Q: What surface does the binder cover on this target, a DUF861 domain-containing protein from the Terrabacteria group?
The target sequence is MERYPGIFVSKVSTEEWEPDPEVGGEMHVLCAGLEVEAGLSRFPPGGDQPIRWTLPARETLLVLEGHARIEIAGGPTLGLGAGDMASLPKGAETTWHLTTPFKEFWVLAERQADI
The starting binder is MSNLEKFYESLRRKAEKALKSGTEKDERIFLVGVRRFLRWLDRERDKMSPEEYRRALEAVLELLEEVYNRTDNPEVREVIRRLMEKARELLARQ

In silico complex, binder last:
């Protein structure tokens, strides 16, 4: 039987969620490799806020549900609702204030040496 | 149960699932979990005893070795190698 490694398929409607110990909420991993991670994150009502997140890599995201107000140290404050996209640089010190339920698709892209 | 114990137990279950299924999906879920746990440990090191910190890193290294020895996926093997290197670097800084 022929194998197709490295191809991952999922849905925004997935029911497969794992706790995210780093920032809270839950995540659904689509892929993880040497240079890229991608997946979904969700935050139900009642979680701890604000969320402090220093970016370990460039994060590109799409908000699927809810709203995030993102304060960036030394930079702008962003307001992102469903359908909005942003790309945030590695090392950015961010503080997130969520309107829950909140859900996003994200990609963390990093150089191989940064793993 | 402490946050450290809860997070490690979740990670241990991910390792067990990856070992049992052998699927690339379960292996990558485990890898993301380890990457997050190592960042969390480094961030929270001053809130735990040096002994707790060391033991957590050693426990993660054991899980990584188990999956490393079982996977036949070279990309997963390479990610594990780098995560083990990161964990050992964190241990050496004590």
């Amino acid at each position: 039987m022929e194998r197709y490694p490295g191809i991952f398929v999922s849905k925004v409607s997935t029911e497969e969620w794992e706790p995210d110990p780093e920032v809270g909420g839950e995540m659904h991993v689509l892929c993880a490799g040497l240079e890229v991670e991608a997946g979904l994150s969700r935050f139900p009502p009642g979680g701890d806020q604000p969320i402090r997140w220093t970016l370990p890599a460039r994060e590109t995201l799409l908000v699927l549900e809810g709203h995030a107000r993102i304060e960036i140290a030394g930079g702008p404050t962003l307001g992102l609702g469903a359908g909005d996209m942003a790309s945030l640089p590695k090392g950015a010190e961010t503080t997130w204030h969520l309107t829950t339920p909140f859900k996003e698709f994200w990609v963390l892209a990093e150089r191989q040496a940064d793993i | 149960m402490s946050n450290l114990e809860k997070f490690y137990e979740s990670l241990r279950r991910k390792a067990e699932k990856a070992l049992k299924s052998g699927t690339e999906k379960d292996e990558r879920i485990f890898l993301v979990g380890v990457r997050r746990f190592l960042r969390w440990l480094d961030r929270e090191r001053d809130k735990m005893s040096p002994e707790e910190y060391r033991r957590a890193l050693e426990a993660v290294l054991e899980l990584l070795e188990e999956v490393y020895n079982r996977t036949d996926n070279p990309e997963v093997r390479e990610v594990i190698r780098r995560l083990m290197e990161k964990a050992r670097e964190l241990l050496a800084r004590q």

A: It covers several strands and neighboring loops, where the target's acidic E16, E18, E22 and E37 accompany its nonpolar P21, M27, V29 and L34. The binder presents mainly helix 2, with contacts from helices 1 and 4. All structures and binding effects here are computed, not measured.

Q: The first design changes F to V at position 7, V to L at 32 and E to D at 78. How does it fare?

A: It underperforms badly in silico, with no reliable placement on the target. In the parent sequence, binder F7 rests on target P21, binder V32 on target M27, V29 and E37, and binder E78 on target L34. Leucine may crowd the valine's site, though the other changes could contribute.

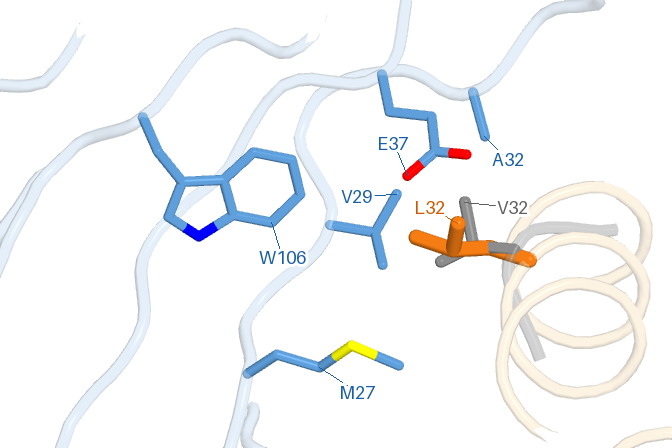
Binder V to L at 32 is shown near target M27, V29 and E37, with the old side chain gray, the new one orange and target residues blue. Only one of the repeated predictions is pictured each time, with dashes for its possible hydrogen bonds; only those that persist from model to model count as bonds in the text.

Q: What about R to F at 39, D to S at 72 and E to H at 75?

A: The predicted effect is strongly negative, and the binder's position becomes uncertain. Binder R39, in helix 2, originally forms a salt bridge with target E22 and lies against target P56. Phenylalanine cannot pair charges, a plausible cause since the other two positions have no stable target contact.

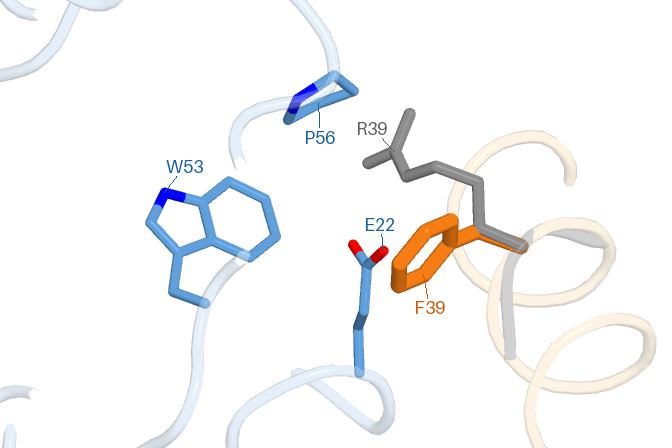
Binder R to F at 39 is overlaid on the parent's pose near target E22 and P56.

Q: And K to L at 25, R to Q at 28 and R to H at 82?

A: Predicted affinity falls. Binder L25 only grazes the target, where lysine pairs with target E16. Binder Q28 keeps arginine's contact with target F8 and its hydrogen bond to the target A32 backbone, while binder H82 settles against target L34. The lost salt bridge may outweigh that packing.

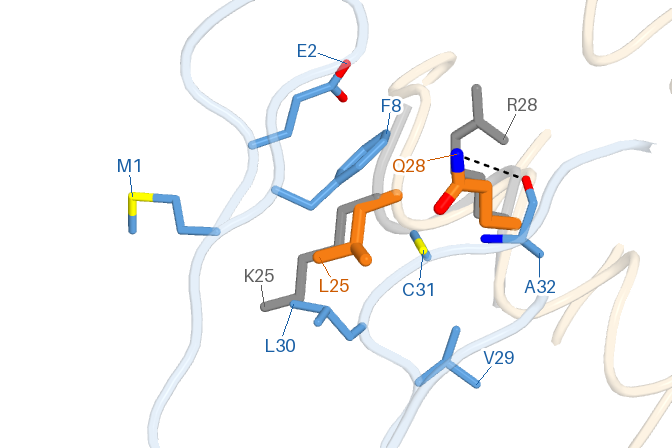
Binder R to Q at 28 and K to L at 25 appear near target F8, V29 and A32.

Q: What follows from E to L at 24, R to K at 35 and E to L at 78?

A: This is computed to be very unfavorable, yielding no dependable complex. In the parent, binder E24 and E78 touch target F8 and L34, while binder R35 pairs with target E37 and hydrogen-bonds to the target G33 backbone. These contacts do not single out a cause.

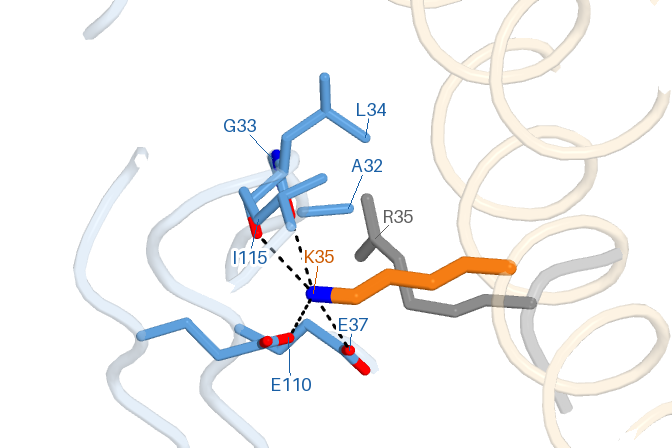
Binder R to K at 35 is shown near target G33 and E37.

Q: How about R to T at 28 and G to I at 33?

A: The design outperforms in silico and becomes the parent sequence. Both positions are in helix 2. Binder T28 gives up target F8 and the backbone hydrogen bond but fits against target C31 and A32. Binder I33 reaches target E18, which glycine does not. Binder K14 also gains a salt bridge to target E18, and binder R36 gains packing on target P21 and W106. A closer fit may explain the gain, but neither change is isolated.

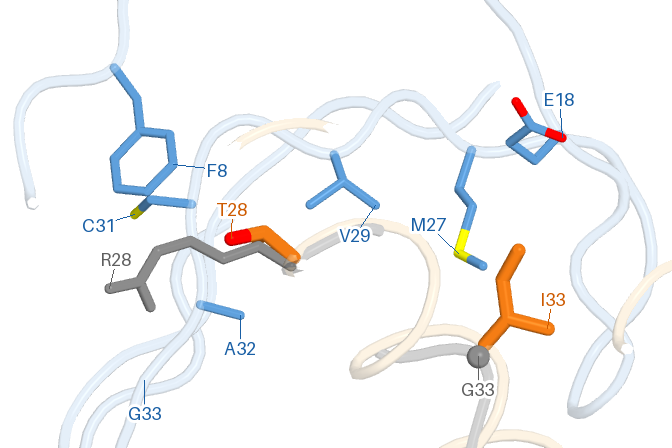
Binder R to T at 28 and G to I at 33 appear near target E18, C31 and A32.

Q: What happens with K to L at 14, V to T at 32 and R to L at 36?

A: Predicted affinity falls sharply, and no trustworthy pose emerges. The parent's R36 pairs with target D20, E22 and E37 while lying against target P21, M27 and W106. Leucine cannot make those salt bridges, or the one from binder K14 to target E18. Threonine also brings a hydroxyl toward the nonpolar target M27 and V29.

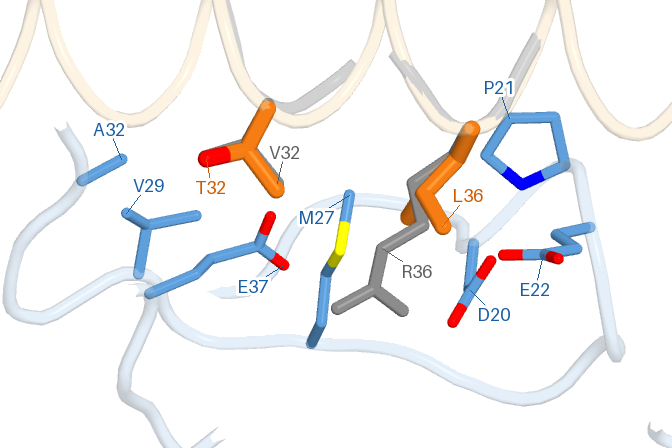
Binder R to L at 36 and V to T at 32 are overlaid on the parent's pose near target E22, M27 and E37.

Q: And F to W at 7, R to D at 36 and E to D at 75?

A: These are predicted to be very harmful, leaving the binding arrangement unresolved. Aspartate at binder position 36 would face the target's acidic cluster, so repulsion is a likely factor. The changes may also disturb binder F7's contact with target P21 and binder E75's hydrogen bond to the target L34 backbone.

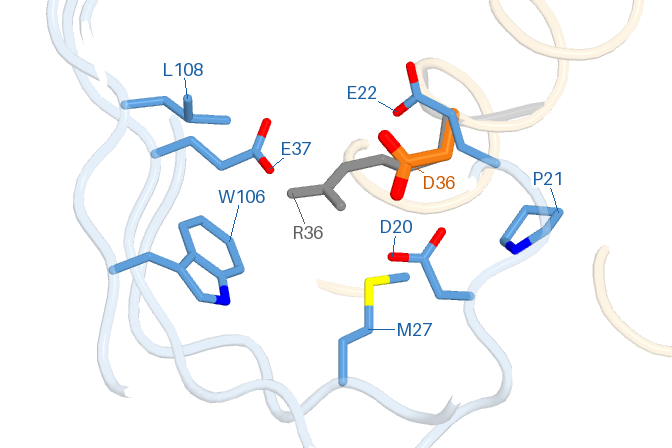
Binder R to D at 36 is overlaid on the parent's pose near target D20, E22 and E37.

Q: What of S to V at 10, R to N at 36 and K to M at 86?

A: The predicted effect is large and negative. Binder N36 hydrogen-bonds to target D20 and still touches target P21 and E22, but loses arginine's salt bridges and its reach to target M27 and W106. Binder V10 packs against target P19, and binder M86 has no lasting contact. A short, neutral side chain seems insufficient at 36.

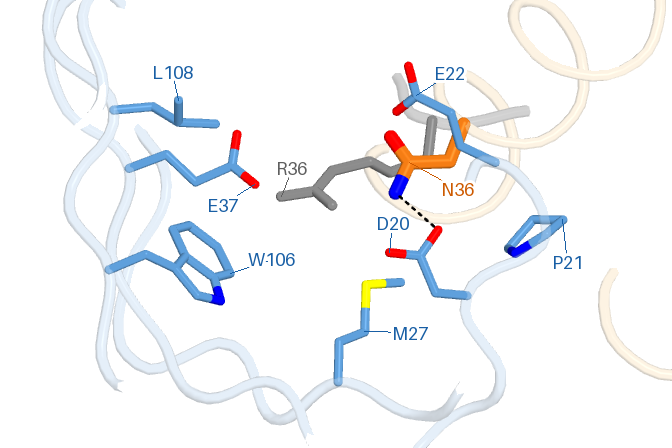
Binder R to N at 36 is shown near target D20, P21 and E22.

Q: Suppose S goes to W at 10, V to K at 32 and R to N at 39?

A: The design underperforms severely in silico and has no convincing placement. Lysine would put a long, charged side chain where valine meets target M27 and V29, and asparagine cannot keep the salt bridge to target E22. Tryptophan adds bulk where serine just skims target P19. Any could contribute.

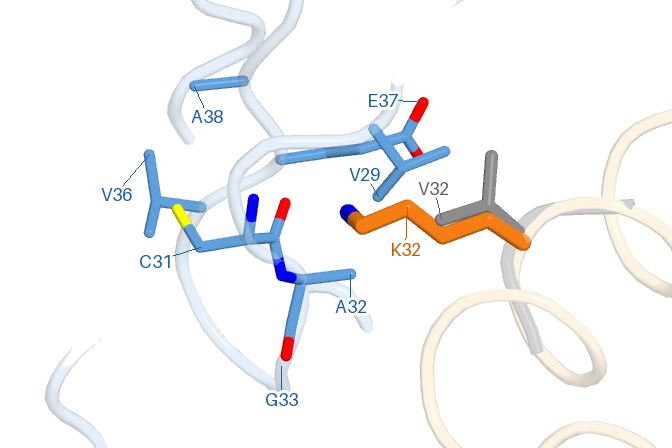
Binder V to K at 32 is overlaid on the parent's pose near target V29, A32 and E37.

Q: How do K to A at 14, R to K at 35 and E to V at 75 compare?

A: They are predicted to be harmless, with no clear gain, so the parent stays. Binder K35 keeps the salt bridge to target E37 without the backbone hydrogen bond. Binder A14 loses target E18, and binder V75 only brushes target L34. Those interactions appear dispensable, although new contact between binder E24 and target E2 may compensate.

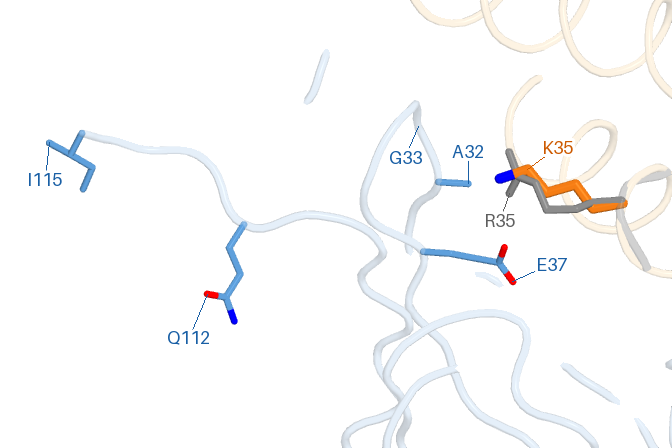
Binder R to K at 35 appears near target A32, G33 and E37.

Q: And K to Y at 14, R to S at 35 and E to Q at 78?

A: Predicted affinity is about level, and the parent is kept. Binder Y14 trades the salt bridge with target E18 for a hydrogen bond, and binder Q78 still rests on target L34. Binder S35 scarcely reaches target E37, suggesting that a positive charge at 35 is optional.

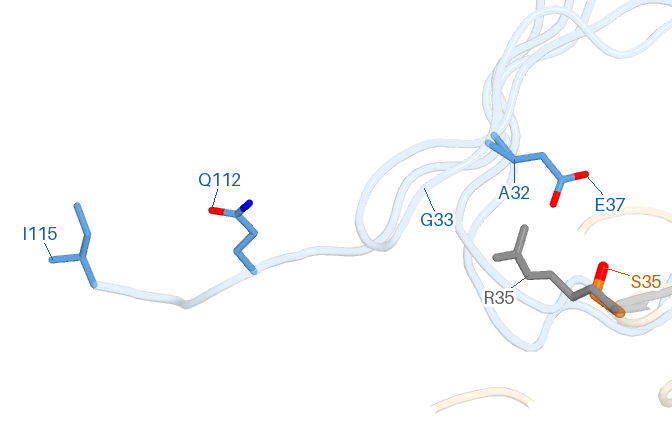
Binder R to S at 35 is shown near target G33 and E37.

Q: What comes of F to N at 7, V to M at 79 and K to T at 86?

A: The combination is computed to be favorable and becomes the parent sequence. In helix 4, binder M79 keeps valine's contacts with target G33 and L34 and extends to target A32. Binder N7 still touches target P21, while binder T86 has no stable contact. The longer, flexible methionine may fit this loop better, but it is not tested alone.

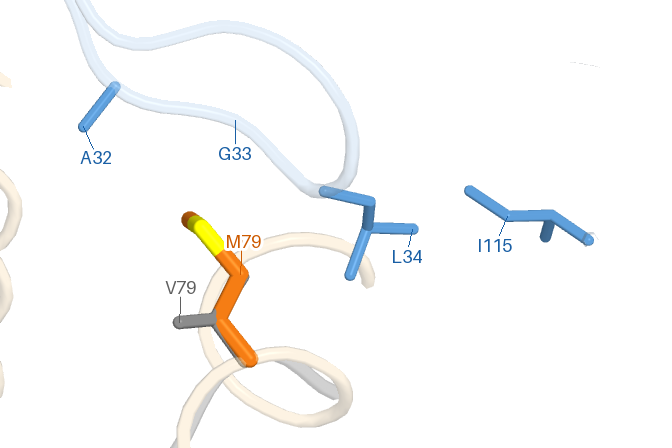
Binder V to M at 79 appears near target A32, G33 and L34.

Q: What about S to A at 10, R to K at 35 and W to A at 40?

A: The predicted effect is neutral, leaving the parent in place. Binder K35 again pairs with target E37, and position 10 has no stable contact either way. Binder A40 loses most of tryptophan's packing on target P21 and E22, so the large ring seems unnecessary here.

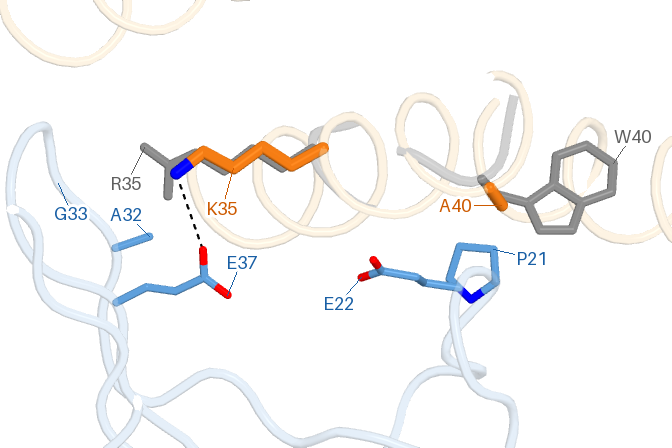
Binder R to K at 35 and W to A at 40 appear near target P21, E22 and E37.

Q: And E to R at 24, R to K at 39 and W to N at 40?

A: This is predicted to be harmful. Binder R24 exchanges contact with target F8 for a hydrogen bond to the target A32 backbone, and binder N40 retains only target P21. Binder K39 touches target E22 but loses the salt bridge and target P56, hinting that arginine's reach and shape matter beyond its charge.

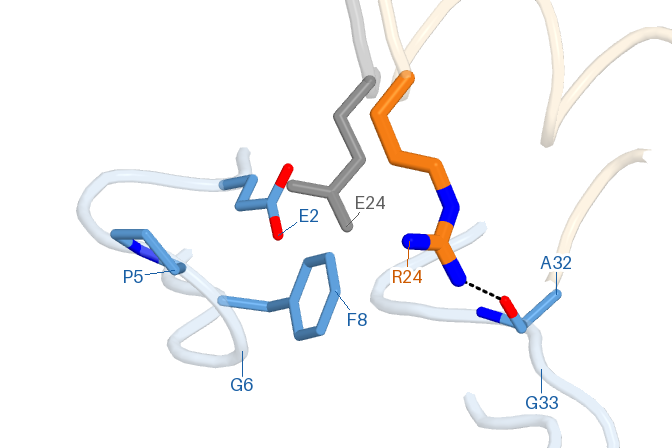
Binder E to R at 24 is shown near target F8 and A32.

Q: How does a design with E to D at 24, A to G at 59 and L to A at 83 fare?

A: Predicted affinity rises, making this the parent sequence. Binder D24 leaves target F8 and sits near the like-charged target E2. Binder positions 59 and 83, in helices 3 and 4, have no stable target contact before or after. The contacts do not explain the gain.

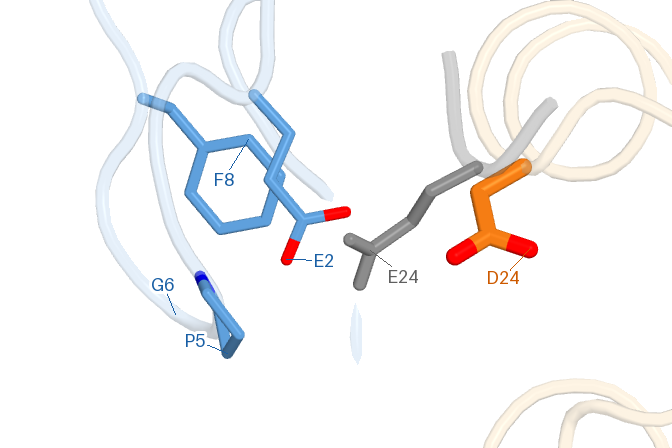
Binder E to D at 24 appears near target E2 and F8.

Q: What about D to R at 24, K to Y at 25 and R to D at 39?

A: These are computed to be strongly unfavorable. Binder R24 gains a salt bridge to target E2, and binder Y25 packs against target M1 and F8 and hydrogen-bonds to the target V29 backbone. However, lysine's pairing with target E16 disappears, and binder D39 puts negative charge beside target E22. Those costs probably dominate.

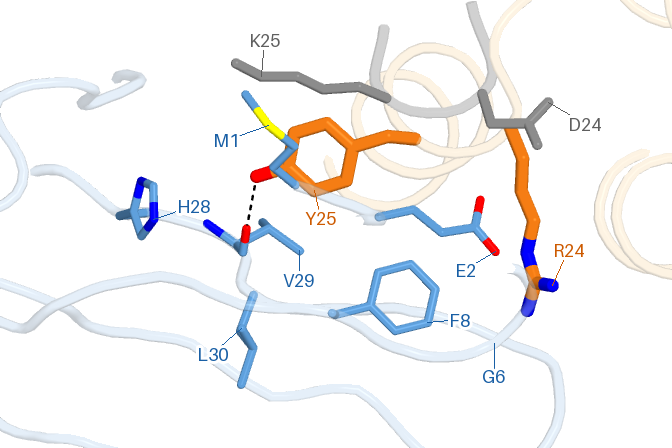
Binder K to Y at 25 and D to R at 24 appear near target M1, E2 and V29.

Q: And S to A at 10, E to D at 44 and L to A at 63?

A: The design performs about like the parent in silico and is not adopted. None of these positions holds a stable target contact, before or after. Binder F37 gains packing on target P21 without evident benefit.

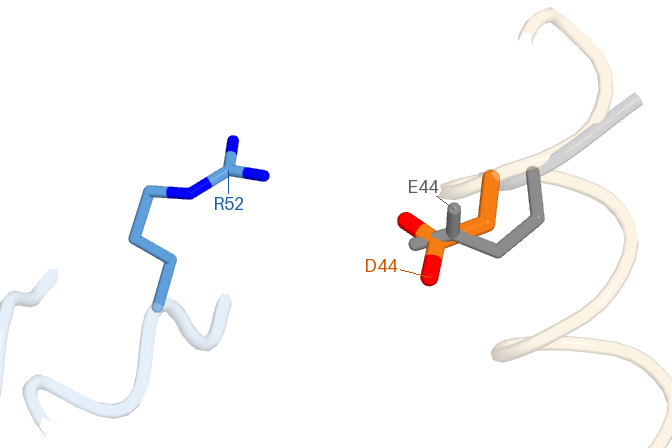
Binder E to D at 44 is shown near target R52.

Q: Which design is best overall?

A: The one combining binder N7, D24, T28, I33, G59, M79, A83 and T86. It far outperforms the start in silico, with a confidently predicted interface.
Its sequence is MSNLEKNYESLRRKAEKALKSGTDKDETIFLVIVRRFLRWLDRERDKMSPEEYRRALEGVLELLEEVYNRTDNPEVREMIRRAMETARELLARQ

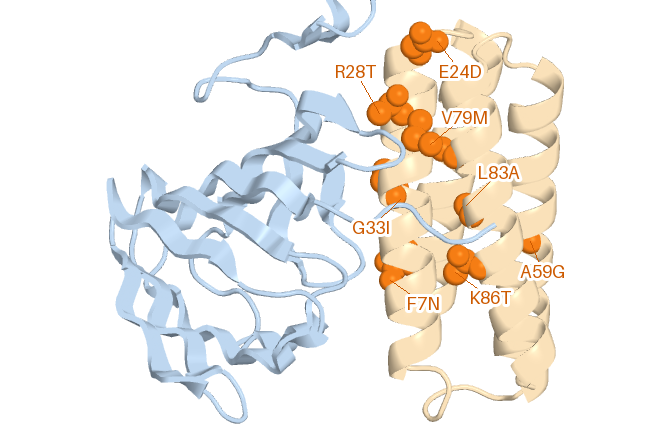
The whole complex shows the target in pale blue and the binder in pale orange, with side chains that differ from the start as orange spheres.

Q: What does this target want from a binder?

A: The predictions favor a helix that combines compact packing with long, basic side chains. Binder V32 sits on target M27 and V29, R36 reaches target D20 and E37, R39 pairs with target E22, and K25 with target E16. Every design replacing one of these underperforms in silico, though always alongside other changes.

Around them, the predictions favor binder T28 against target A32, isoleucine at 33, and methionine at 79 against the target's G33 and L34 loop, each as part of a combination. Binder positions 14, 35 and 40 tolerate smaller side chains. The predictions argue against larger or polar residues at 32, losing the lysine at 25, and replacing arginine at 36 or 39, especially with an acid.